Engineer: The target is a bacterial biotin-requiring enzyme, with this sequence: MIDVVMPQLGEDIAEATVSQWLVRVGDAVVKDQPLLEVETSKADVEIPSPTNGVVEAIVAAVGATVAKGDLLCRIDETRTG

The starting nanobody is: EVQLVESGGGVVQPGGSLRLSCAASGFTLSDSAMYWYRQAAGIERELIASIYRTGTTRYVDSVKGRFTISRDNSENTMYLQMNSLRAEDTGLYYCAKGLDYNGAAFRPRPGDPYWGQGTLVTVSS

Predicted complex (target, then binder):
């Protein structure tokens, strides 16, 4: 089980708002596939999967404010699509 | 230097088809998220389709099932196949390059340097 956390988006971006999930629980994903879109003060940003696997849980809801290190979702990397 | 050149726009009747091309230079197209935007008169640019490094594609609801984004990595070119065109599809179509930071893809804003010049699509009877 891999925790997908909010990455550092730049020193002048402290937080973002989750605007849309691009995957659902149970979806197979590949490394670098975008999982969600977040809104920042600078731009809309897509956050990628760090691994192949299956989406196990979505933790950060649409509308949530997330900062670096916040849990976004969990991927079961032992399952392949 | 990053350059994007759109082509393939024109005048077409409702229900018709067009294929747009976006020739990229100065970067490897498959290493970035790439986007198609359109702009109708008096309206801000609207994102309509995306293709990501993995080849995964996304579309806004208004074009789903009618438009297909694709790329040819050997030609460093992205395409937009537009079928079943409607009058509301009329506008200037831009391709755009995303900007990567720590694995995340930033969409370009209208003032950023990662846009093509646009190609005009007119759907008219």
């Amino acid at each position: 089980m891999i925790d997908v956390v909010m990455p550092q988006l730049g020193e002048d971006i402290a937080e973002a708002t989750v605007s849309q999930w691009l995957v659902r629980v149970g979806d197979a994903v590949v490394k670098d596939q975008p999982l969600l879109e977040v809104e920042t003060s600078k731009a809309d940003v897509e956050i990628p999967s760090p691994t192949n696997g299956v989406v196990e849980a979505i933790v950060a809801a649409v509308g949530a404010t997330v900062a670096k290190g916040d849990l976004l979702c969990r991927i079961d990397e032992t399952r392949t699509g | 230097e990053v350059q994007l050149v759109e082509s393939g726009g024109g005048v077409v009747q409702p229900g018709g088809s067009l294929r747009l091309s976006c020739a990229a230079s100065g970067f490897t197209l498959s290493d970035s998220a790439m986007y198609w935007y359109r702009q109708a008169a008096g309206i801000e640019r609207e994102l309509i389709a995306s293709i990501y490094r993995t080849g995964t594609t996304r579309y806004v609801d208004s074009v789903k099932g009618r438009f297909t984004i694709s790329r040819d990595n050997s030609e460093n070119t992205m395409y937009l196949q537009m079928n079943s065109l409607r009058a509301e599809d009329t506008g200037l179509y831009y391709c755009a390059k995303g900007l990567d930071y720590n694995g995340a893809a930033f969409r370009p804003r209208p003032g950023d340097p990662y846009w093509g010049q646009g190609t005009l699509v007119t759907v008219s009877s």

Analyst: Every structure, gain, loss and neutral result here is computed rather than measured.

Engineer: Numbering sequentially along each chain, what does F106→V in the binder's CDR3 do?

Analyst: Predicted binding is reduced. F106 rests against target L9, I13 and V45, and with valine the model finds no reliable pose. The smaller side chain probably cannot cover this hydrophobic patch. The start remains the working design.

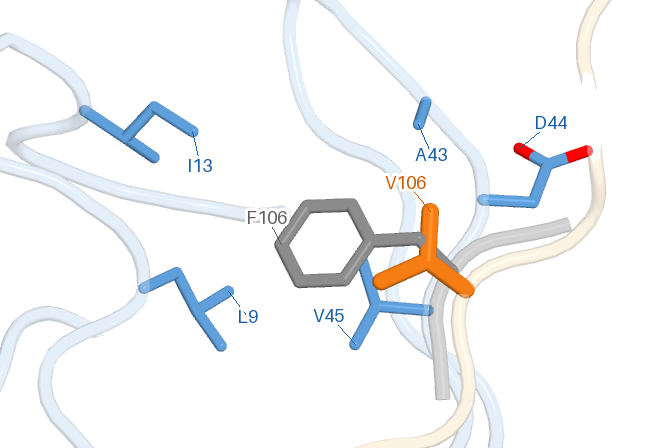
F106→V beside target L9, I13 and V45, with the old side chain gray, the new one orange and target residues blue. These views use one predicted model apiece and draw its polar contacts as dashes; the text follows the consensus of the predictions, so the two can differ.

Engineer: And A105→G, next door?

Analyst: Predicted binding is unchanged, so alanine stays. Either residue makes a backbone-to-backbone hydrogen bond with target E46, which needs no side chain.

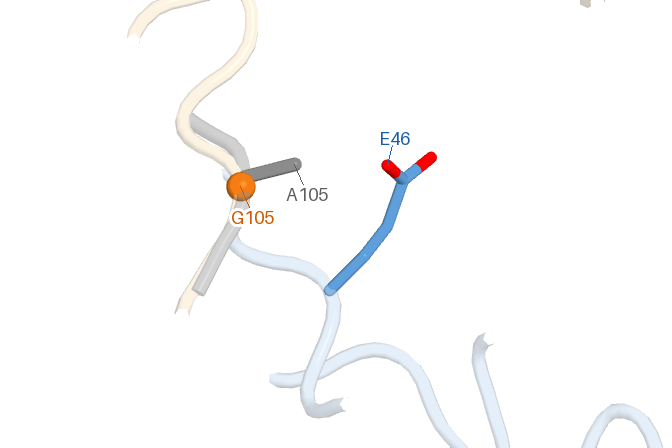
A105→G beside target E46.

Engineer: What about R58→G in CDR2?

Analyst: That design is far less likely to bind, by the model, and is dropped. R58 hydrogen-bonds to target Q20 and lies against L22. Glycine has no side chain to reach them, and its complex cannot be placed with confidence.

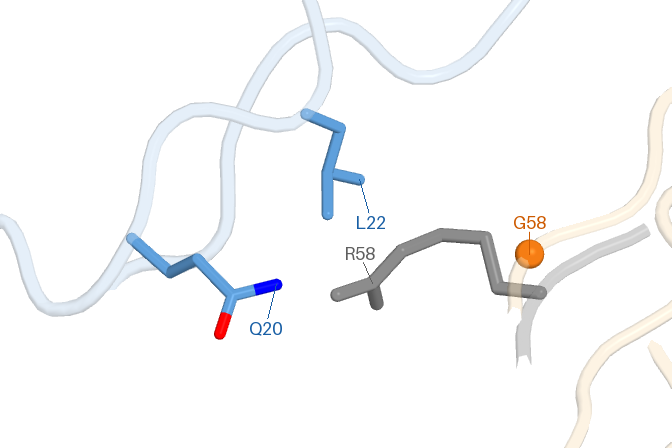
R58→G near target Q20 and L22.

Engineer: How does Y35→A/G103→A/R107→K fare, spanning CDR1 and CDR3?

Analyst: It is computed to be strongly unfavorable and is discarded. Binder Y35 hydrogen-bonds to target E46, G103 grazes target P48, and R107 forms salt bridges with target E37, D44 and E46. The variant has no dependable pose, and no single mutation can be blamed.

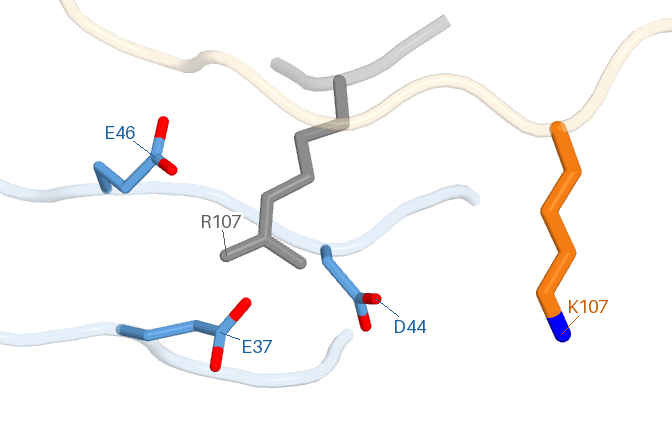
R107→K laid onto the earlier design's pose, near target E37, D44 and E46.

Engineer: What happens with D100→Y in CDR3?

Analyst: Predicted binding is greatly improved, and this becomes the working design. Neither residue contacts the target steadily, so direct contacts don't explain it. Elsewhere, binder R58 gains a salt bridge to target E46 and binder R107 settles against it, while some packing on target Q8, V30 and D32 disappears. Removing a negative charge may help against this acidic surface.

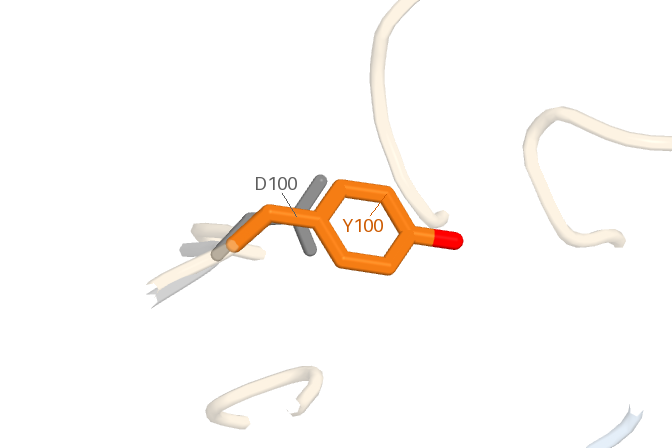
D100→Y, with no target residue close enough to be drawn.

Engineer: And F106→Y?

Analyst: It is predicted to destabilize the complex, so phenylalanine stays. Tyrosine keeps target V45 and adds a hydrogen bond to the backbone of G10, but loses L9. The polar bond may not repay the lost hydrophobic contact.

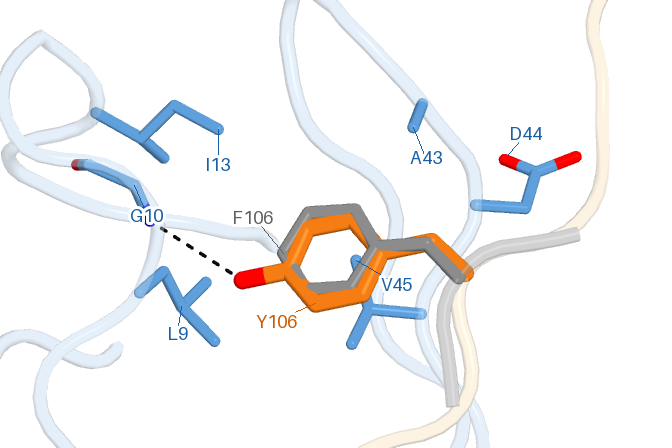
F106→Y near target L9, G10 and V45.

Engineer: What does A105→I do?

Analyst: This mutation is computed to be favorable and joins the working design. Isoleucine keeps the backbone bond to target E46 and now also presses against that residue, plausibly burying more surface. Binder Y35 and T54 gain packing on target E46 and V30 respectively, while binder Y101 loses its packing on target L9 and G10.

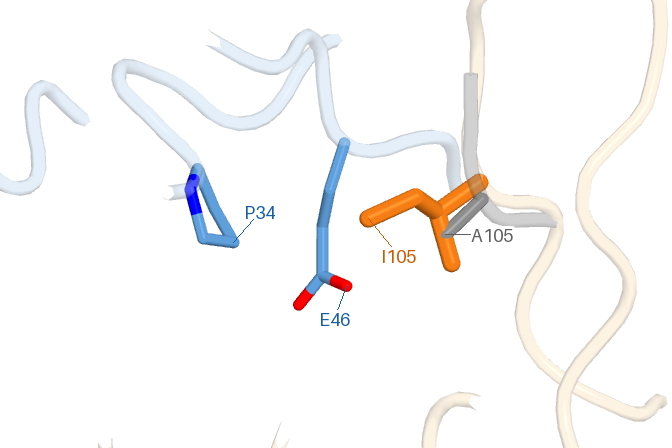
A105→I beside target P34 and E46.

Engineer: How about R58→I/I105→L/R107→N?

Analyst: Predicted binding is sharply reduced, and none is kept. Position 58 leaves target L22 and only brushes Q33 and P34. Leucine at 105 preserves isoleucine's contacts. N107 keeps the backbone bond to target D44 but trades salt bridges with E37 and D44 for a hydrogen bond to E46. Binder Y35 also loses hold of target E46. These effects cannot be separated.

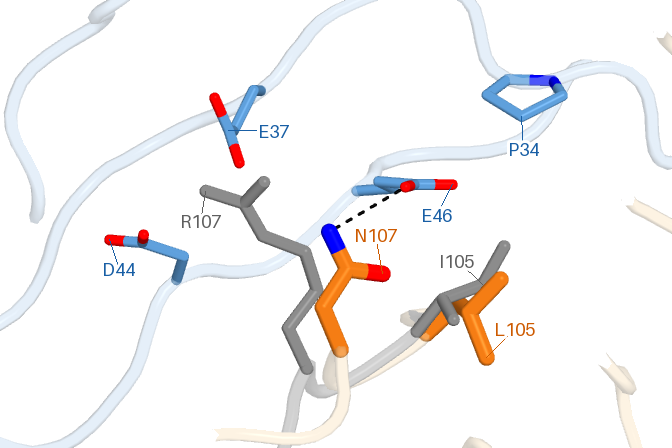
R107→N and I105→L near target P34, E37, D44 and E46.

Engineer: And Y52→M in CDR2?

Analyst: The design is less likely to bind, by the model, so tyrosine stays. Y52 lies against target P34 and E46 and hydrogen-bonds to E46, whereas methionine keeps only P34. Binder I105 also stops packing on target E46. New hydrogen bonds from binder R109 to the target backbone at T40 and S41 apparently don't compensate.

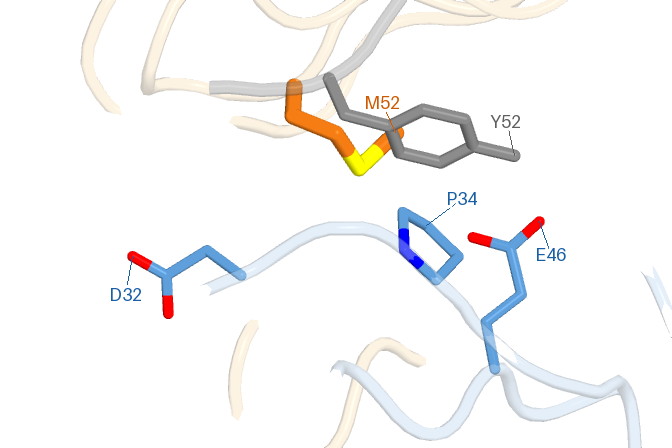
Y52→M near target D32, P34 and E46.

Engineer: What comes of Y52→F/R58→N/R107→S?

Analyst: It is predicted to destabilize the complex severely and is set aside. It removes the hydroxyl that bonds to target E46, the arginine lying on target L22, and the arginine paired with target E37 and D44. No trustworthy pose emerges, and each mutation's share is unknown.

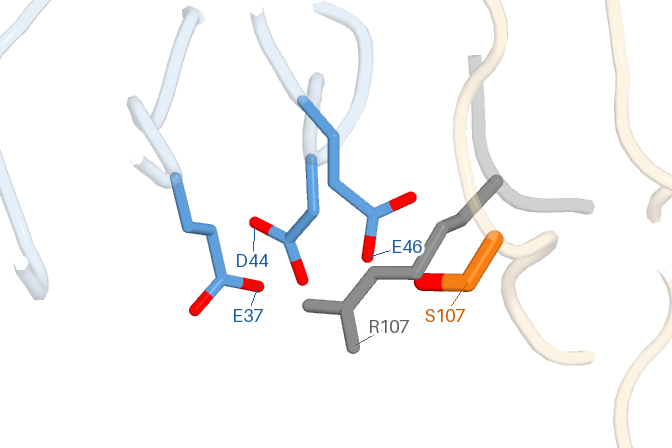
R107→S laid onto the earlier design's pose, near target E37, D44 and E46.

Engineer: What about R107→L alone?

Analyst: Predicted binding is essentially unchanged, and the working design keeps arginine. Leucine gives up the salt bridges to target E37 and D44, but retains the backbone bond to D44 and lies along D44, V45 and E46. The charge therefore seems dispensable when backbone pairing and enough packing remain.

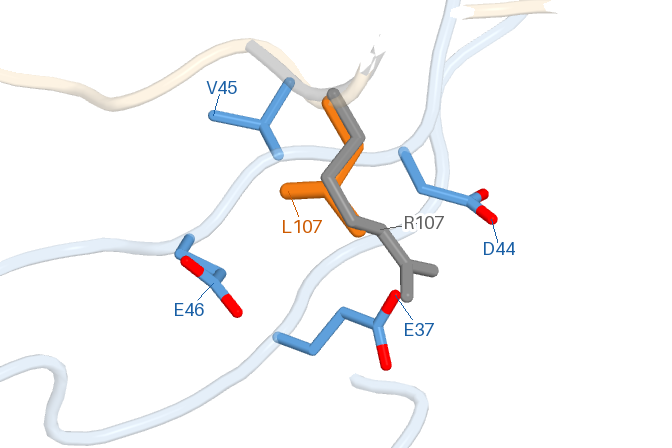
R107→L beside target E37, D44, V45 and E46.

Engineer: And R109→G, further along CDR3?

Analyst: It is computed to be neutral and isn't adopted. Arginine only skims target K42 and glycine makes no lasting contact, so there seems little to lose.

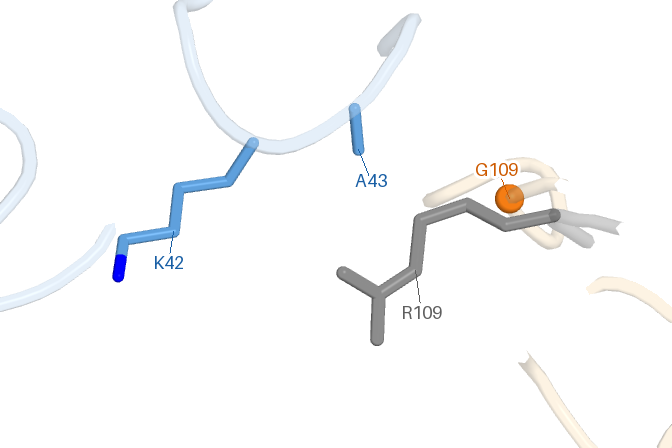
R109→G near target K42 and A43.

Engineer: What does R109→I do?

Analyst: The design is about as likely to bind, by the model, so R109 stays. Isoleucine replaces the glancing contact at target K42 with packing on A43, apparently too little to matter.

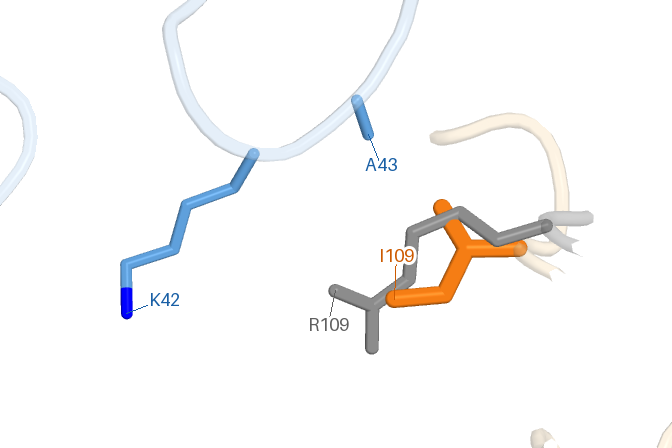
R109→I near target K42 and A43.

Engineer: How does A104→Y fare, in the same loop?

Analyst: Predicted binding is greatly reduced, and alanine is retained. A104 sits in light contact with target P7, L9, V45, E46, I47 and P48. Tyrosine presses on P7, L9, I47 and P48, but binder N102 loses its hydrogen bond to the backbone of target Q8. The ring may be too bulky for this enclosed spot and displace the loop.

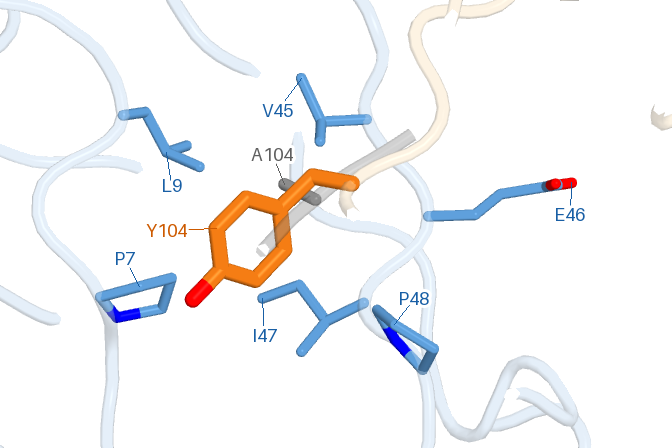
A104→Y among target P7, L9, I47 and P48.

Engineer: What about T54→S/Y101→L/F106→Y, across CDR2 and CDR3?

Analyst: The combination is predicted to stabilize the complex and becomes the working design. Position 54 keeps target D32 and swaps V30 for Q33. Position 101 loses a faint contact with target L9, and position 106 also leaves L9 while keeping V45.

Elsewhere, binder R53 gains packing on target D32, binder R58 a salt bridge to target E37, and binder Y100 a hydrogen bond to the target backbone at D32. Binder Y35 loses its packing on target E46, and binder N102 its bond to target Q8. F106→Y alone is unfavorable in an earlier design, so either its companions outweigh it or the context changes its effect.

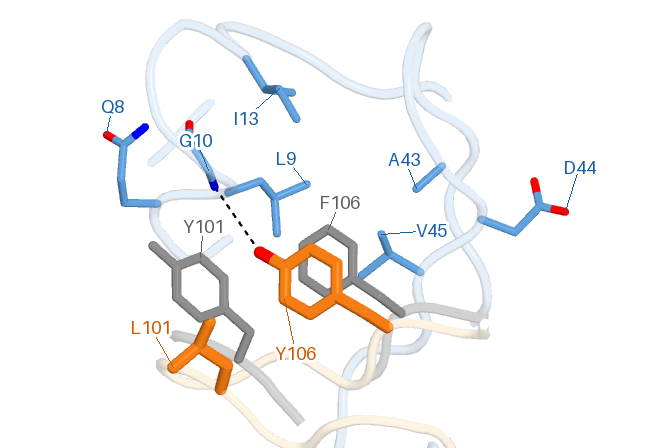
F106→Y and Y101→L near target Q8, L9, G10 and V45.

Engineer: And Y52→F by itself?

Analyst: It is computed to be unfavorable, so Y52 stays. Phenylalanine still rests on target P34 and E46 but cannot hydrogen-bond to E46. Binder R58 also loses its salt bridge there, and binder Y100 its packing on target D32 and P48. Together with the methionine result, this suggests the hydroxyl matters.

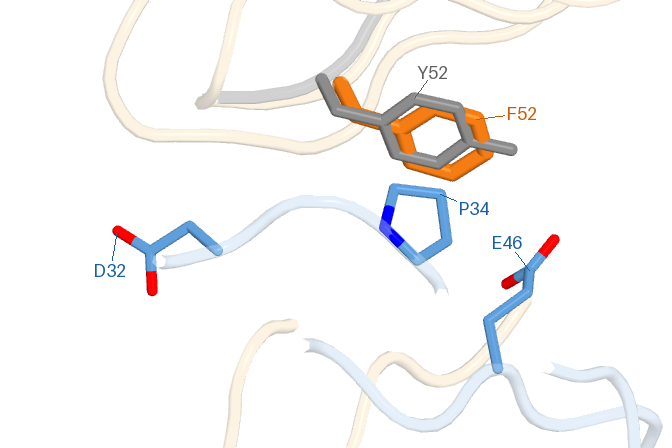
Y52→F near target D32, P34 and E46.

Engineer: What happens with R58→Y?

Analyst: Predicted binding is reduced, and arginine is kept. Tyrosine preserves the hydrogen bond to target Q20 and the contact with L22, but not the salt bridges to E37 and E46. Some contacts with target D32 and Q33 also go. Here positive charge appears to count as well as reach.

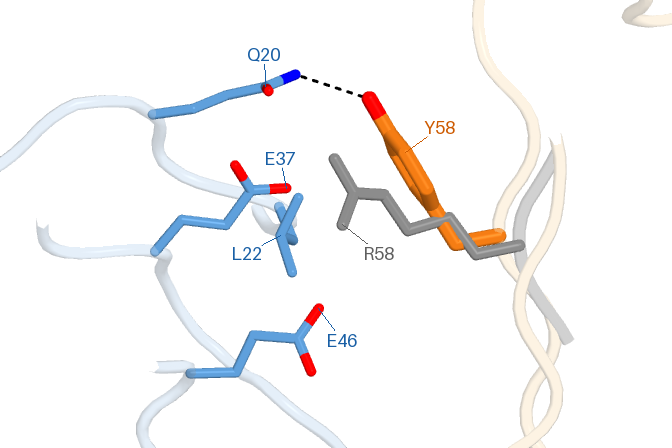
R58→Y near target Q20, L22, E37 and E46.

Engineer: And I105→K?

Analyst: That design is much less likely to bind, by the model, and is rejected. I105 pairs with the backbone of target E46 and nestles against E46 and P48, while lysine yields no credible pose. Despite the nearby acid, burying a charge here is probably costly.

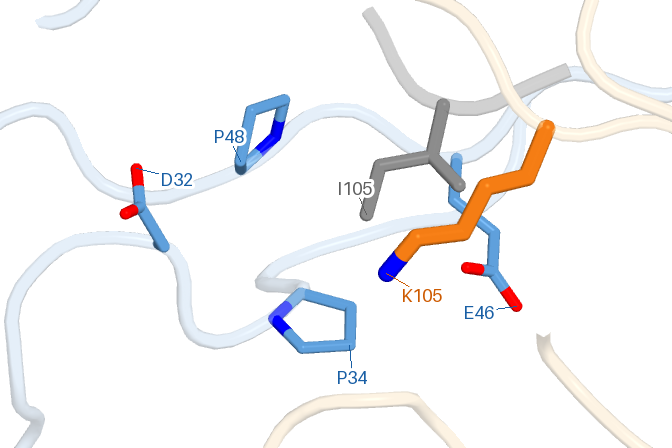
I105→K near target D32, P34, E46 and P48.

Engineer: Which design is best overall?

Analyst: The working design carrying T54→S/D100→Y/Y101→L/A105→I/F106→Y. Its predicted binding is greatly improved over the start, and its interface is modelled with confidence. Its sequence is: EVQLVESGGGVVQPGGSLRLSCAASGFTLSDSAMYWYRQAAGIERELIASIYRSGTTRYVDSVKGRFTISRDNSENTMYLQMNSLRAEDTGLYYCAKGLYLNGAIYRPRPGDPYWGQGTLVTVSS

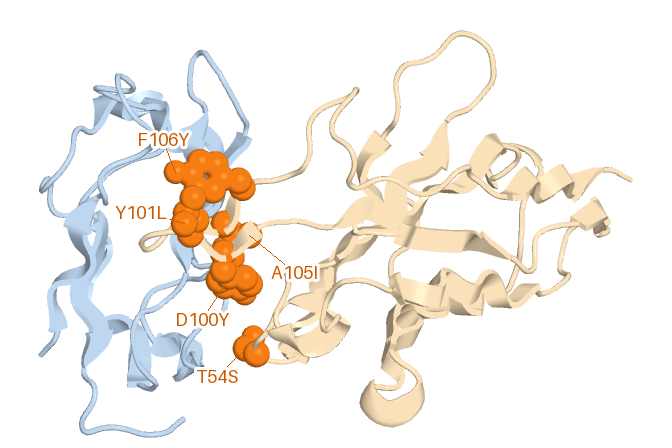
The whole final complex, with the target pale blue, the binder pale orange and side chains that differ from the start as orange spheres.

Engineer: What does this target want from a binder?

Analyst: The predictions favor a CDR3 whose backbone, at positions 105 and 107, pairs with the target strand at E46 and D44. Target E46 is the hub, also taking hydrogen bonds from binder Y35 and Y52 and a salt bridge from binder R58. Alongside, binder R53, S54 and Y100 gather around target D32.

On the binder, they favor tyrosine at 52, arginine at 58, tyrosine over aspartate at 100, a small residue at 104 and hydrophobic isoleucine at 105. Position 106 suits an aromatic ring against target V45, 107 accepts arginine or leucine, and 109 is tolerant.

They disfavor losing the hydroxyl at 52 or the arginine at 58, a bulky ring at 104, lysine at 105 and shrinking 106 to valine.